The binder in this run covered a stretch of β-strands and neighbouring helices on a bacterial clan AA aspartic protease. The surface was rich in glutamates, with aromatic and small nonpolar side chains exposed among them.

Target sequence: MKAVLRGEIRNSIPYFRYRLGSDGTLELSSRHGNEITADTGFSGTIALPEETLERMAVEFAAVEEFRLADGQRVELPIFWGTVNLNGEEIETWFIPGDPLVGMEFFEVAGTQLNLDFKTGTIDLKR

Starting binder, an 80-residue helical miniprotein: RLNKAPAYKEIWRIIKESPAWAERVREHEGLMARARDPGISEEERQATFQAIKDLLADIVDSFPDDLLARYLAARGRVSQ

Backbone model:
């Protein structure tokens, strides 16, 4: 089983990294970009700031209810778009919010999410 | 700063409450449930998401002018 995405745990918060591709896709990266929180309490796929979504090649899909990590329920628009993960394109949806990667994305993109508190690492494995 | 979530929520409410789109709304609900079914294959999941995109495109194609203008403004595109 191999890590397809690696990140760091800082102050007990796990992070991956992201940046925008020139084609309007979201690149998830082990090395480059801004931090995006790995949030197992978020039931959706990926949250990004509205200003980031405006620069992406995304399409409105629906308005849905989501439960956030603190148990709060919100109605948010969802947008269909593309994640690039190590050269693999994964079609998924996005919501506006602080940068988060949630359970639905982990289930689509991998088989195991491993947190190693001794090394301070998080790995999404296939 | 622009917050476009209220615009999308209002447009979606208009769609969901209008008799004009009632059948399409039911179809959309079924497709969304299927896309989230953990038992479907990746091929079926992708096909289901494409069907959702196509269905929404059909709905948007049927918007009256004022609703279309609101939708395009929310997306950040303005027709000339």
């Amino acid at each position: 089983m191999k890590a397809v995405l690696r990140g760091e745990i800082r102050n007990s918060i796990p992070y991956f990294r992201y940046r925008l591709g020139s084609d309007g896709t979201l690149e998830l990266s082990s090395r480059h970009g801004n931090e995006i929180t790995a949030d197992t309490g978020f039931s959706g796929t990926i949250a990004l700031p509205e200003e980031t979504l405006e620069r992406m090649a995304v399409e409105f899909a629906a308005v849905e209810e989501f439960r956030l990590a603190d148990g709060q329920r919100v109605e948010l628009p969802i947008f269909w778009g593309t994640v690039n993960l190590n050269g693999e394109e994964i079609e998924t949806w996005f919501i506006p919010g602080d940068p988060l990667v949630g359970m639905e994305f982990f289930e689509v993109a991998g088989t195991q999410l491993n947190l190693d508190f001794k090394t301070g690492t998080i790995d999404l494995k296939r | 700063r622009l917050n476009k979530a209220p615009a999308y929520k209002e447009i979606w409410r208009i769609i969901k409450e209008s008799p004009a789109w009632a059948e399409r709304v039911r179809e959309h609900e079924g497709l969304m449930a299927r896309a989230r079914d953990p038992g479907i294959s990746e091929e079926e999941r992708q096909a289901t998401f494409q069907a959702i995109k196509d269905l929404l495109a059909d709905i948007v194609d049927s918007f009256p002018d004022d609703l279309l203008a609101r939708y395009l403004a929310a997306r950040g595109r303005v027709s000339q």

All structures and binding outcomes here were predicted by computer, and none was measured.

At the start, the binder's first helix laid Tyr8 and Trp12 across target Phe60 and its neighbours. The second hydrogen-bonded to a target strand through His28 and paired Arg36 with target Glu64, while the third set Phe49 against target Trp80 and Trp93. Each mutant was made from the current lead, the best design up to that point, and compared with it. Substituted residues always belong to the binder.

## Mutant 1: Arg24 and Ala69

With lysine in place of Arg24 and glutamate in place of Ala69, predicted binding was essentially unchanged. These positions, in the second and fourth helices, made no lasting contact with the target before or after, which probably explains the indifference. The starting design remained the lead.

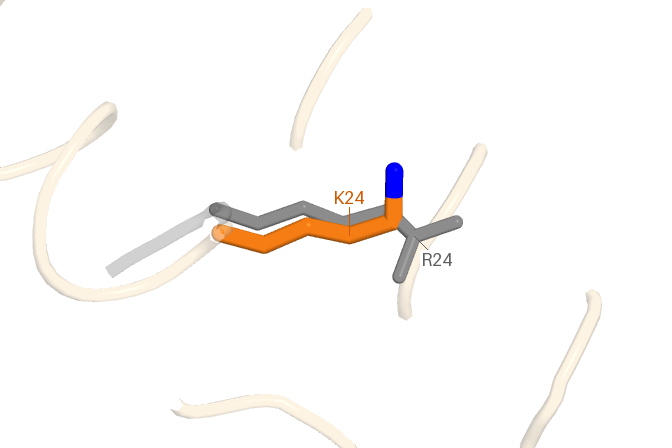
Lysine in place of Arg24, with the old side chain gray and the new one orange; target residues, blue in the close-ups, are too distant to appear here. Throughout, dashed lines are the polar contacts of just the one model drawn; the text counts only contacts that most of the models share.

## Mutant 2: Arg36

Methionine in place of Arg36 was predicted to diminish binding. The arginine had formed a salt bridge with target Glu64 and leaned on Trp93. Methionine has no charge to offer a glutamate, and the binder settled into a different pose, with the new side chain against target Phe79. The salt bridge may have helped fix this design's orientation, and arginine stayed.

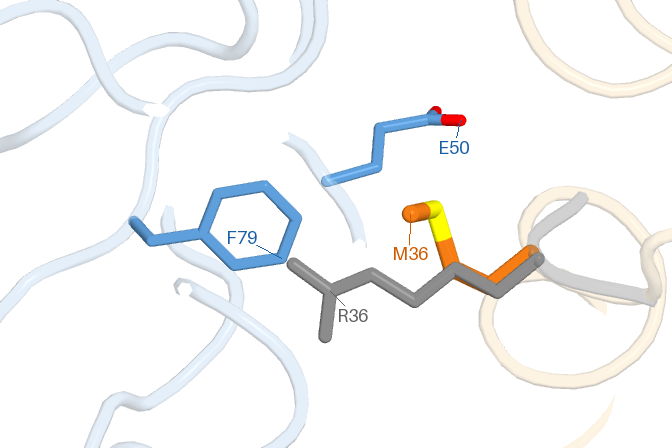
Methionine in place of Arg36, with target Glu50 and Phe79 and the old binder overlaid on the new pose.

## Mutant 3: Ala5 and Arg36

Lysine in place of Ala5, together with isoleucine in place of Arg36, gave a far poorer predicted binder. It could not be placed on the target reliably, so its contacts are unknown. Ala5 had rested on target Pro77, where a long charged chain might fit badly, and isoleucine could not supply the salt bridge to Glu64. Either or both could have been responsible, and neither was kept.

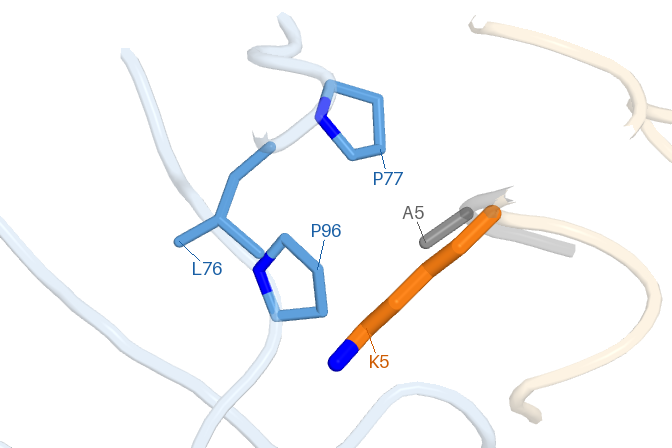
Lysine in place of Ala5, near target Leu76, Pro77 and Pro96.

## Mutant 4: His28

The mutant with tyrosine in place of His28 ranked lower and was dropped. From the second helix, histidine had hydrogen-bonded to the backbone of target Ala61. The longer tyrosine still touched Ala62 but bonded to Glu64 instead. Binder Met32 and Ile52 gained contact with target Trp80, yet this apparently did not make up for losing the bond to the strand's backbone.

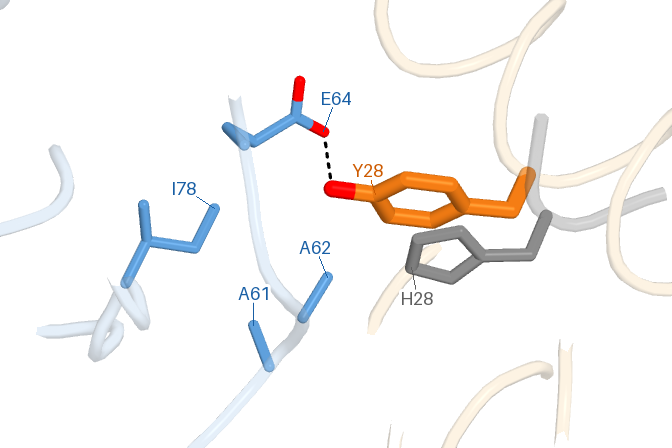
Tyrosine in place of His28, beside target Ala61, Ala62, Glu64 and Ile78.

## Mutant 5: Arg36 and Lys53

Putting lysine in place of Arg36 and phenylalanine in place of Lys53 left the ranking about level. Lysine preserved the salt bridge to target Glu64, though not the contact with Trp93. In the third helix, phenylalanine lay against target Trp80 and Glu59, and binder Leu56 reached target Phe60. Small gains and losses may have cancelled, and the lead stood.

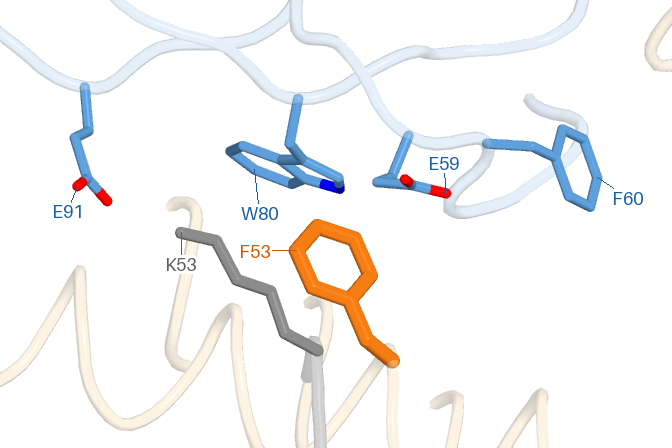
Phenylalanine in place of Lys53, among target Glu59, Phe60, Trp80 and Glu91.

## Mutant 6: Trp12 and Leu56

Leucine in place of Trp12, with glutamate in place of Leu56, was computed to be strongly unfavorable. No dependable arrangement of the complex emerged. The broad indole of Trp12 had spanned target Phe60, Ala62 and Val63, an area leucine would struggle to cover. Glutamate, meanwhile, brought negative charge to an acidic surface where Leu56 had touched target Ala61. The effects could not be separated, and both were discarded.

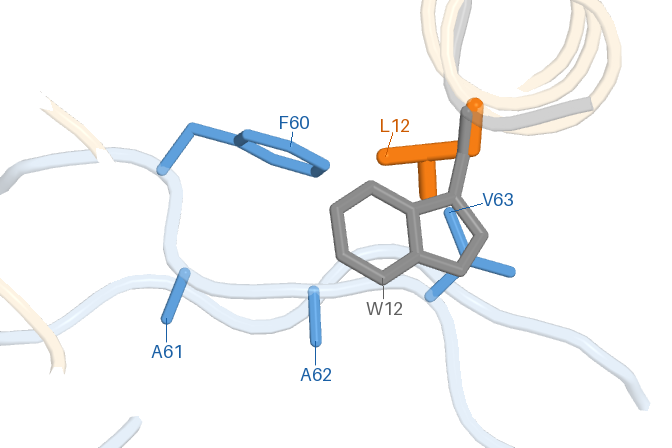
Leucine in place of Trp12, overlaid on the earlier pose with target Phe60, Ala61, Ala62 and Val63.

## Mutant 7: Ala5 and Phe49

Valine in place of Ala5 and valine in place of Phe49 were together predicted to boost binding. Val5 offered more nonpolar surface to the same target Pro77. Val49 gave up target Trp93 but kept Trp80, which now also met binder Met32, Ala35 and Ile52, while Lys53 lost touch with it. Removing the bulky phenyl ring may have let the second and third helices close around that tryptophan, although neither substitution was tested alone. This mutant became the current lead.

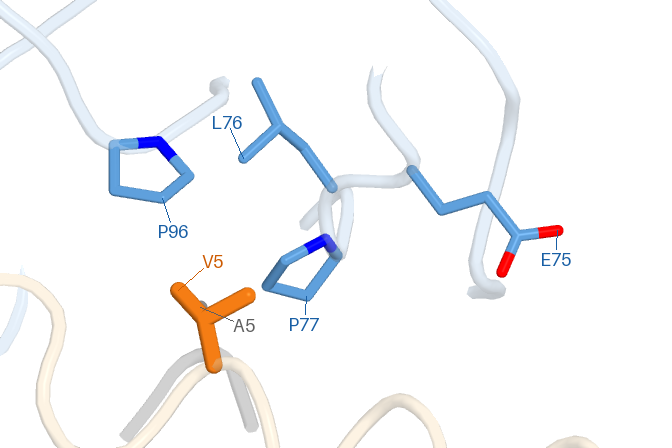
Valine in place of Ala5, next to target Glu75, Leu76, Pro77 and Pro96.

## Mutant 8: Leu2

Valine in place of Leu2 made no appreciable difference to predicted binding. In the N-terminal loop, leucine had touched target Pro96 and hydrogen-bonded through its backbone to Glu50, whereas valine only grazed Glu50. Those peripheral contacts seemed to count for little. The lead was unchanged.

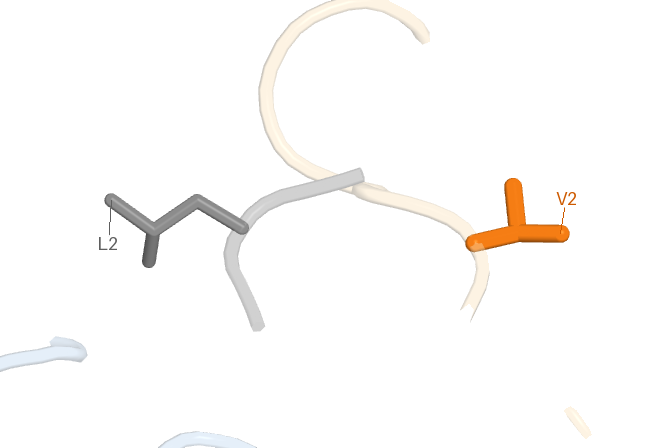
Valine in place of Leu2, with the old binder overlaid on the new pose and no target residue near enough to show.

## Mutant 9: Arg45 and Val49

With valine in place of Arg45 and isoleucine in place of Val49, the design was predicted to bind worse. Shortening residue 45 removed its contact with target Val108 and took a positive charge from the third helix, and binder Glu42 now sat close to the like-charged target Glu88. Isoleucine touched target Trp80 and Glu91, but around Trp80 binder Lys53 returned and Ala35 fell away. Charge repulsion and altered packing were both plausible causes. The pair was not carried forward.

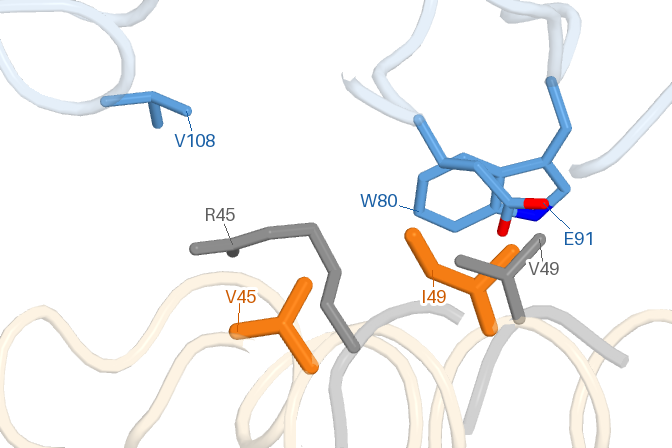
Isoleucine in place of Val49 and valine in place of Arg45, with target Trp80, Glu91 and Val108.

## Mutant 10: Trp12, Ala35 and Arg45

A mutant with valine in place of Trp12, methionine in place of Ala35 and histidine in place of Arg45 ranked far lower. Its position on the target was too uncertain to read contacts from. Valine would cover little of the patch around target Phe60, methionine might crowd Trp80, and histidine might fall short of Val108. This echoed the earlier loss of Trp12, but again other substitutions came with it. None was retained.

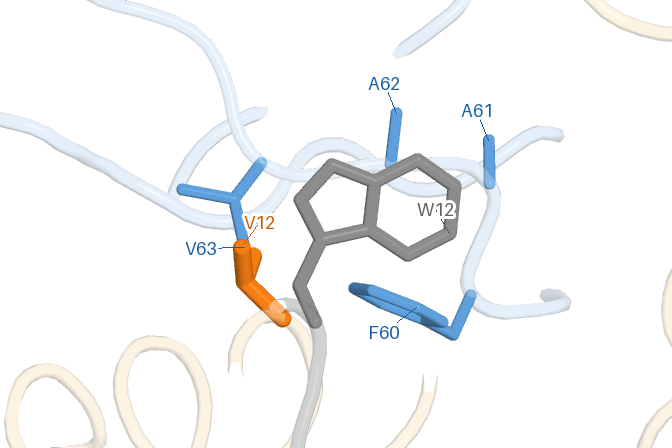
Valine in place of Trp12, superimposed on the earlier pose beside target Phe60, Ala61, Ala62 and Val63.

## Mutant 11: Leu2

Serine in place of Leu2 was computed to be about neutral. The small polar residue hydrogen-bonded to target Glu50 and let go of Pro96. As with valine, the result suggested that this loop position had little side-chain preference, and leucine stayed.

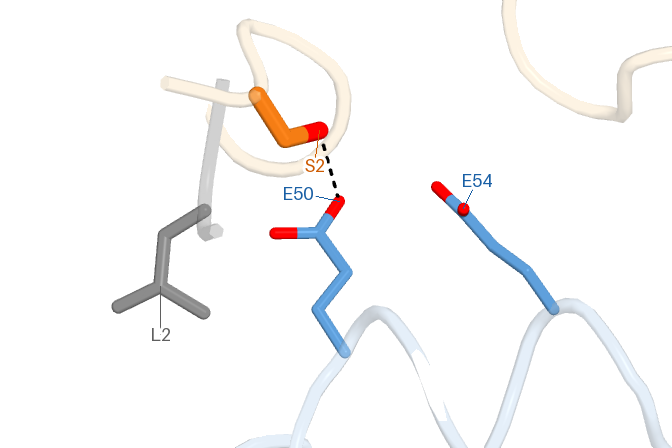
Serine in place of Leu2, near target Glu50 and Glu54, with the old binder overlaid on the new pose.

## Mutant 12: Tyr71

Tryptophan in place of Tyr71 ranked alongside the current lead. Both aromatic side chains reached from the fourth helix to target Phe60. The larger ring found no additional partner, and it was not adopted.

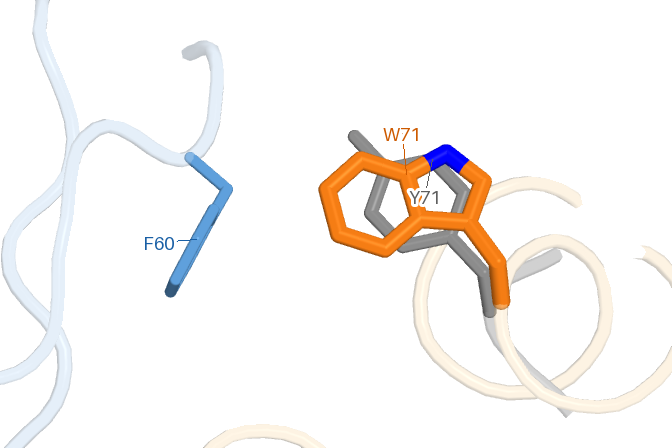
Tryptophan in place of Tyr71, against target Phe60.

## Mutant 13: Lys4

Predicted binding held steady with histidine in place of Lys4. Near the start of the first helix, a salt bridge to target Glu54 gave way to a hydrogen bond and close contact with the same residue. Charge pairs at an interface's rim often contribute little because water competes for them, which may have applied here. The lead did not change.

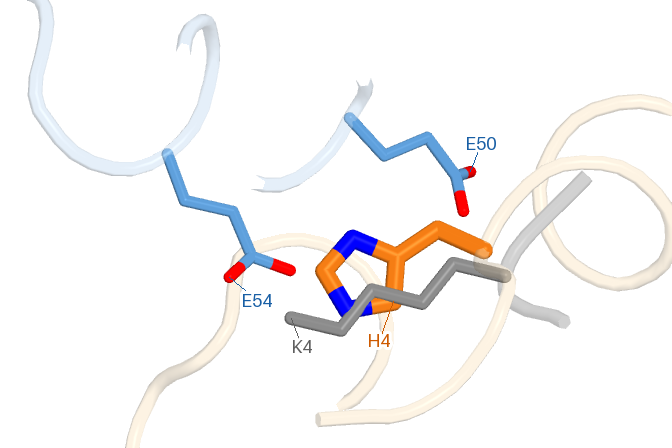
Histidine in place of Lys4, by target Glu50 and Glu54.

## Mutant 14: Val25

Leucine in place of Val25 produced a better predicted binder. Neither residue had a consistent partner on the target, so the contacts did not explain the gain. Leucine suits a helix better than β-branched valine does and may have steadied the second helix, which carries His28, Met32 and Arg36. This mutant took over as the current lead.

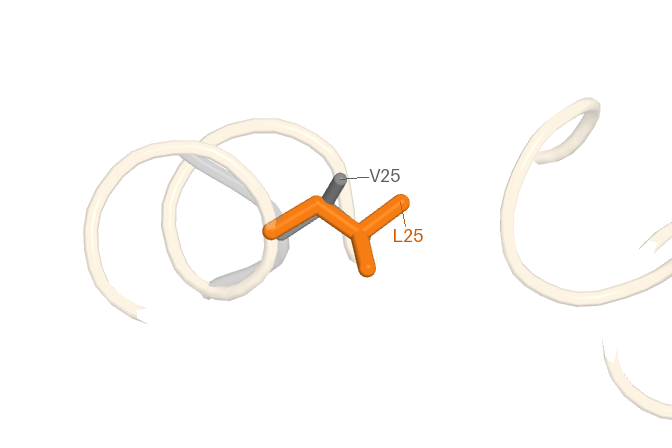
Leucine in place of Val25, with no target residue close enough to draw.

## Mutant 15: Arg36

Methionine in place of Arg36, now made in the newer lead, left predicted binding much as it was. Arginine had been bridging target Glu64 and Glu104. Methionine lost those bridges but stayed on Trp93 and added Ile78. The same substitution had ranked lower in the starting design, so its cost depended on context. Perhaps the rearranged packing around target Trp80 now held the pose well enough for a nonpolar contact to serve. Arginine was retained.

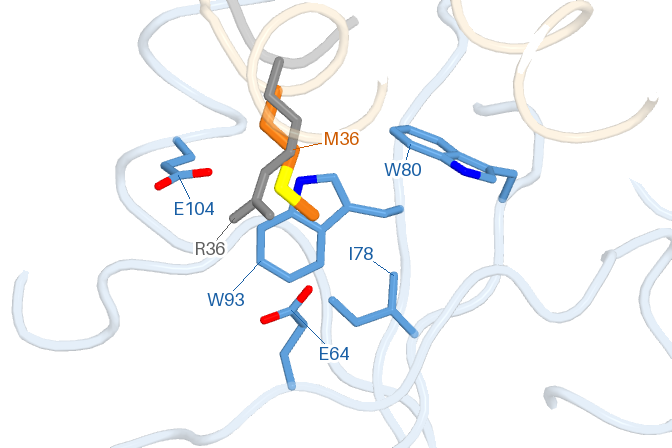
Methionine in place of Arg36, amid target Glu64, Ile78, Trp80, Trp93 and Glu104.

## Mutant 16: Pro38 and Gln46

The combination of glycine in place of Pro38 and alanine in place of Gln46 was computed to be unfavorable. Proline, in the loop between the second and third helices, had rested against target Glu107. Glycine lost that contact and probably loosened the loop. Gln46 had only brushed target Glu89 and Glu91, and alanine still brushed Glu91. The loop therefore looked the likelier cause, though this was not isolated, and both original residues stayed.

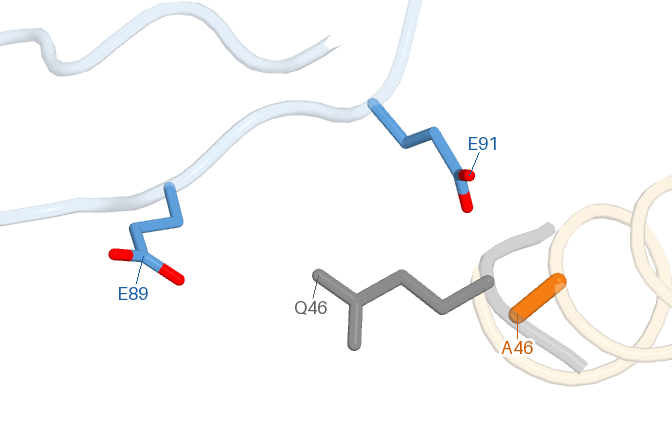
Alanine in place of Gln46, near target Glu89 and Glu91.

## Mutant 17: Asn3

Aspartate in place of Asn3 scarcely moved the ranking. In the N-terminal loop, a glancing contact with target Glu50 became a backbone hydrogen bond, but two negative charges also came close together. The effects may have offset each other, and the lead stood.

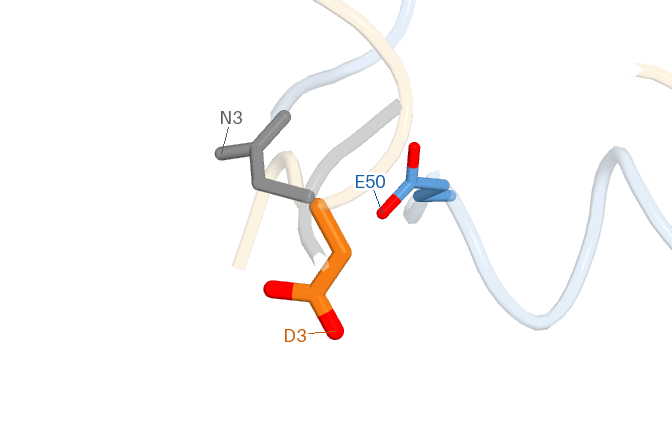
Aspartate in place of Asn3, beside target Glu50.

## Mutant 18: Lys4, Glu42 and Phe63

With proline in place of Lys4, glutamine in place of Glu42 and leucine in place of Phe63, the design was predicted to bind better. Pro4 lay against target Glu50, giving up the backbone hydrogen bond to it and the salt bridge to Glu54; proline is often comfortable in a helix's first turn. Gln42 stayed on target Ile90 and lost a hydrogen bond to the Glu91 backbone, but it removed a negative charge near several target glutamates. Loop residue 63 stayed clear of the target.

Elsewhere, binder Ile11 gained target Phe60 and binder Arg36 gained target Trp80, while binder Lys53 lost a salt bridge to target Glu91. Reduced repulsion and closer nonpolar packing may have outweighed the lost polar bonds, though no single substitution could be credited. All three passed into the new lead.

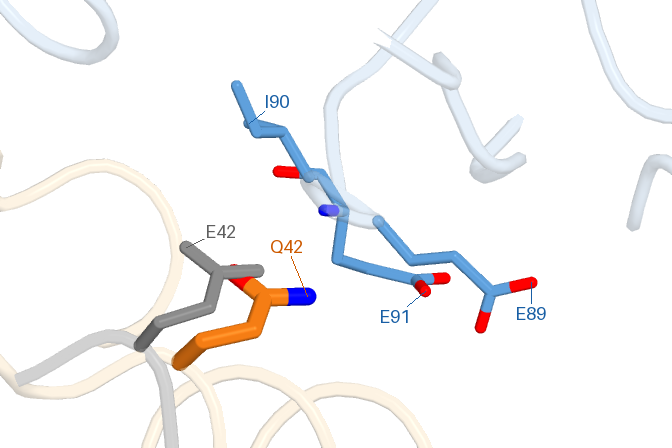
Glutamine in place of Glu42, with target Glu89, Ile90 and Glu91.

## Mutant 19: His28, Arg36 and Asp66

Asparagine in place of His28, methionine in place of Arg36 and glutamate in place of Asp66 together ranked lower. Asparagine kept the hydrogen bond to the target Ala61 backbone, and residue 66, in the fourth helix, remained out of contact. Methionine lay against target Ile78, Trp80 and Trp93 but forfeited the salt bridges to Glu64 and Glu104.

Binder Ile11 also lost target Phe60, while binder Val5, Lys9 and Met32 gained contacts with target Pro96, the Glu75 backbone and Ala62, respectively. Since Met36 had been neutral in the preceding lead, the decline could not be assigned to it with confidence. The mutant was set aside.

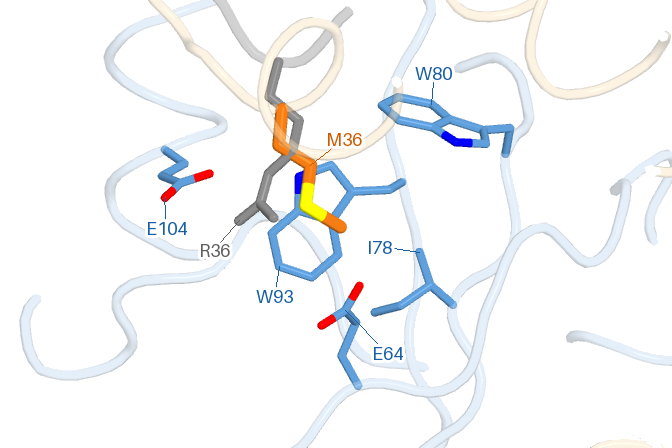
Methionine in place of Arg36, surrounded by target Glu64, Ile78, Trp80, Trp93 and Glu104.

## The resulting design

The best design was mutant 18, which differed from the start by Pro4, Val5, Leu25, Gln42, Val49 and Leu63. It ranked far higher than the starting binder, and its interface was predicted with confidence.

Its sequence: RLNPVPAYKEIWRIIKESPAWAERLREHEGLMARARDPGISQEERQATVQAIKDLLADIVDSLPDDLLARYLAARGRVSQ

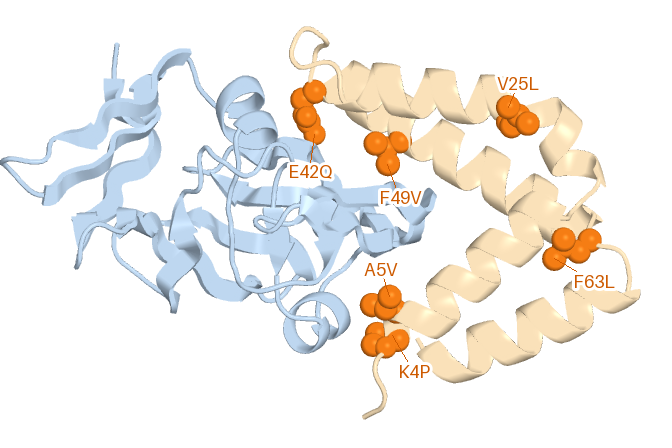
The final complex, with the target pale blue, the binder pale orange and the side chains that differ from the start as orange spheres.

## What this target wants

The predictions favored covering two nonpolar patches. Around target Phe60 and Pro77, the binder used aromatic rings at positions 8, 12 and 71, supported by Ile11 and a compact valine at position 5. Both mutants that shrank Trp12 ranked far lower, though each carried other substitutions. Around target Trp80, the favored arrangement was a set of aliphatic side chains, Met32, Ala35, Val49 and Ile52, with valine at position 49 rather than the original phenylalanine.

Between the patches, the predictions favored a compact hydrogen-bonding residue at position 28 to meet the target Ala61 backbone, with nonpolar Leu56 alongside. Arginine was the most dependable choice at position 36, pairing with target Glu64 and Glu104 while lying against Trp80 and Trp93, although methionine matched it in one background. Toward the edge, the higher-ranking designs kept Pro38 and a long Arg45 near target Glu107 and Val108, and the best had an uncharged residue at position 42. Leucine at position 25 was favored without touching the target, whereas single substitutions at positions 2 to 4 mattered little.

The predictions argued against tyrosine at position 28. Less directly, they argued against shrinking Trp12 or Arg45, loosening the loop at Pro38, putting charge on the nonpolar contacts at positions 5 and 56, and crowding target Trp80.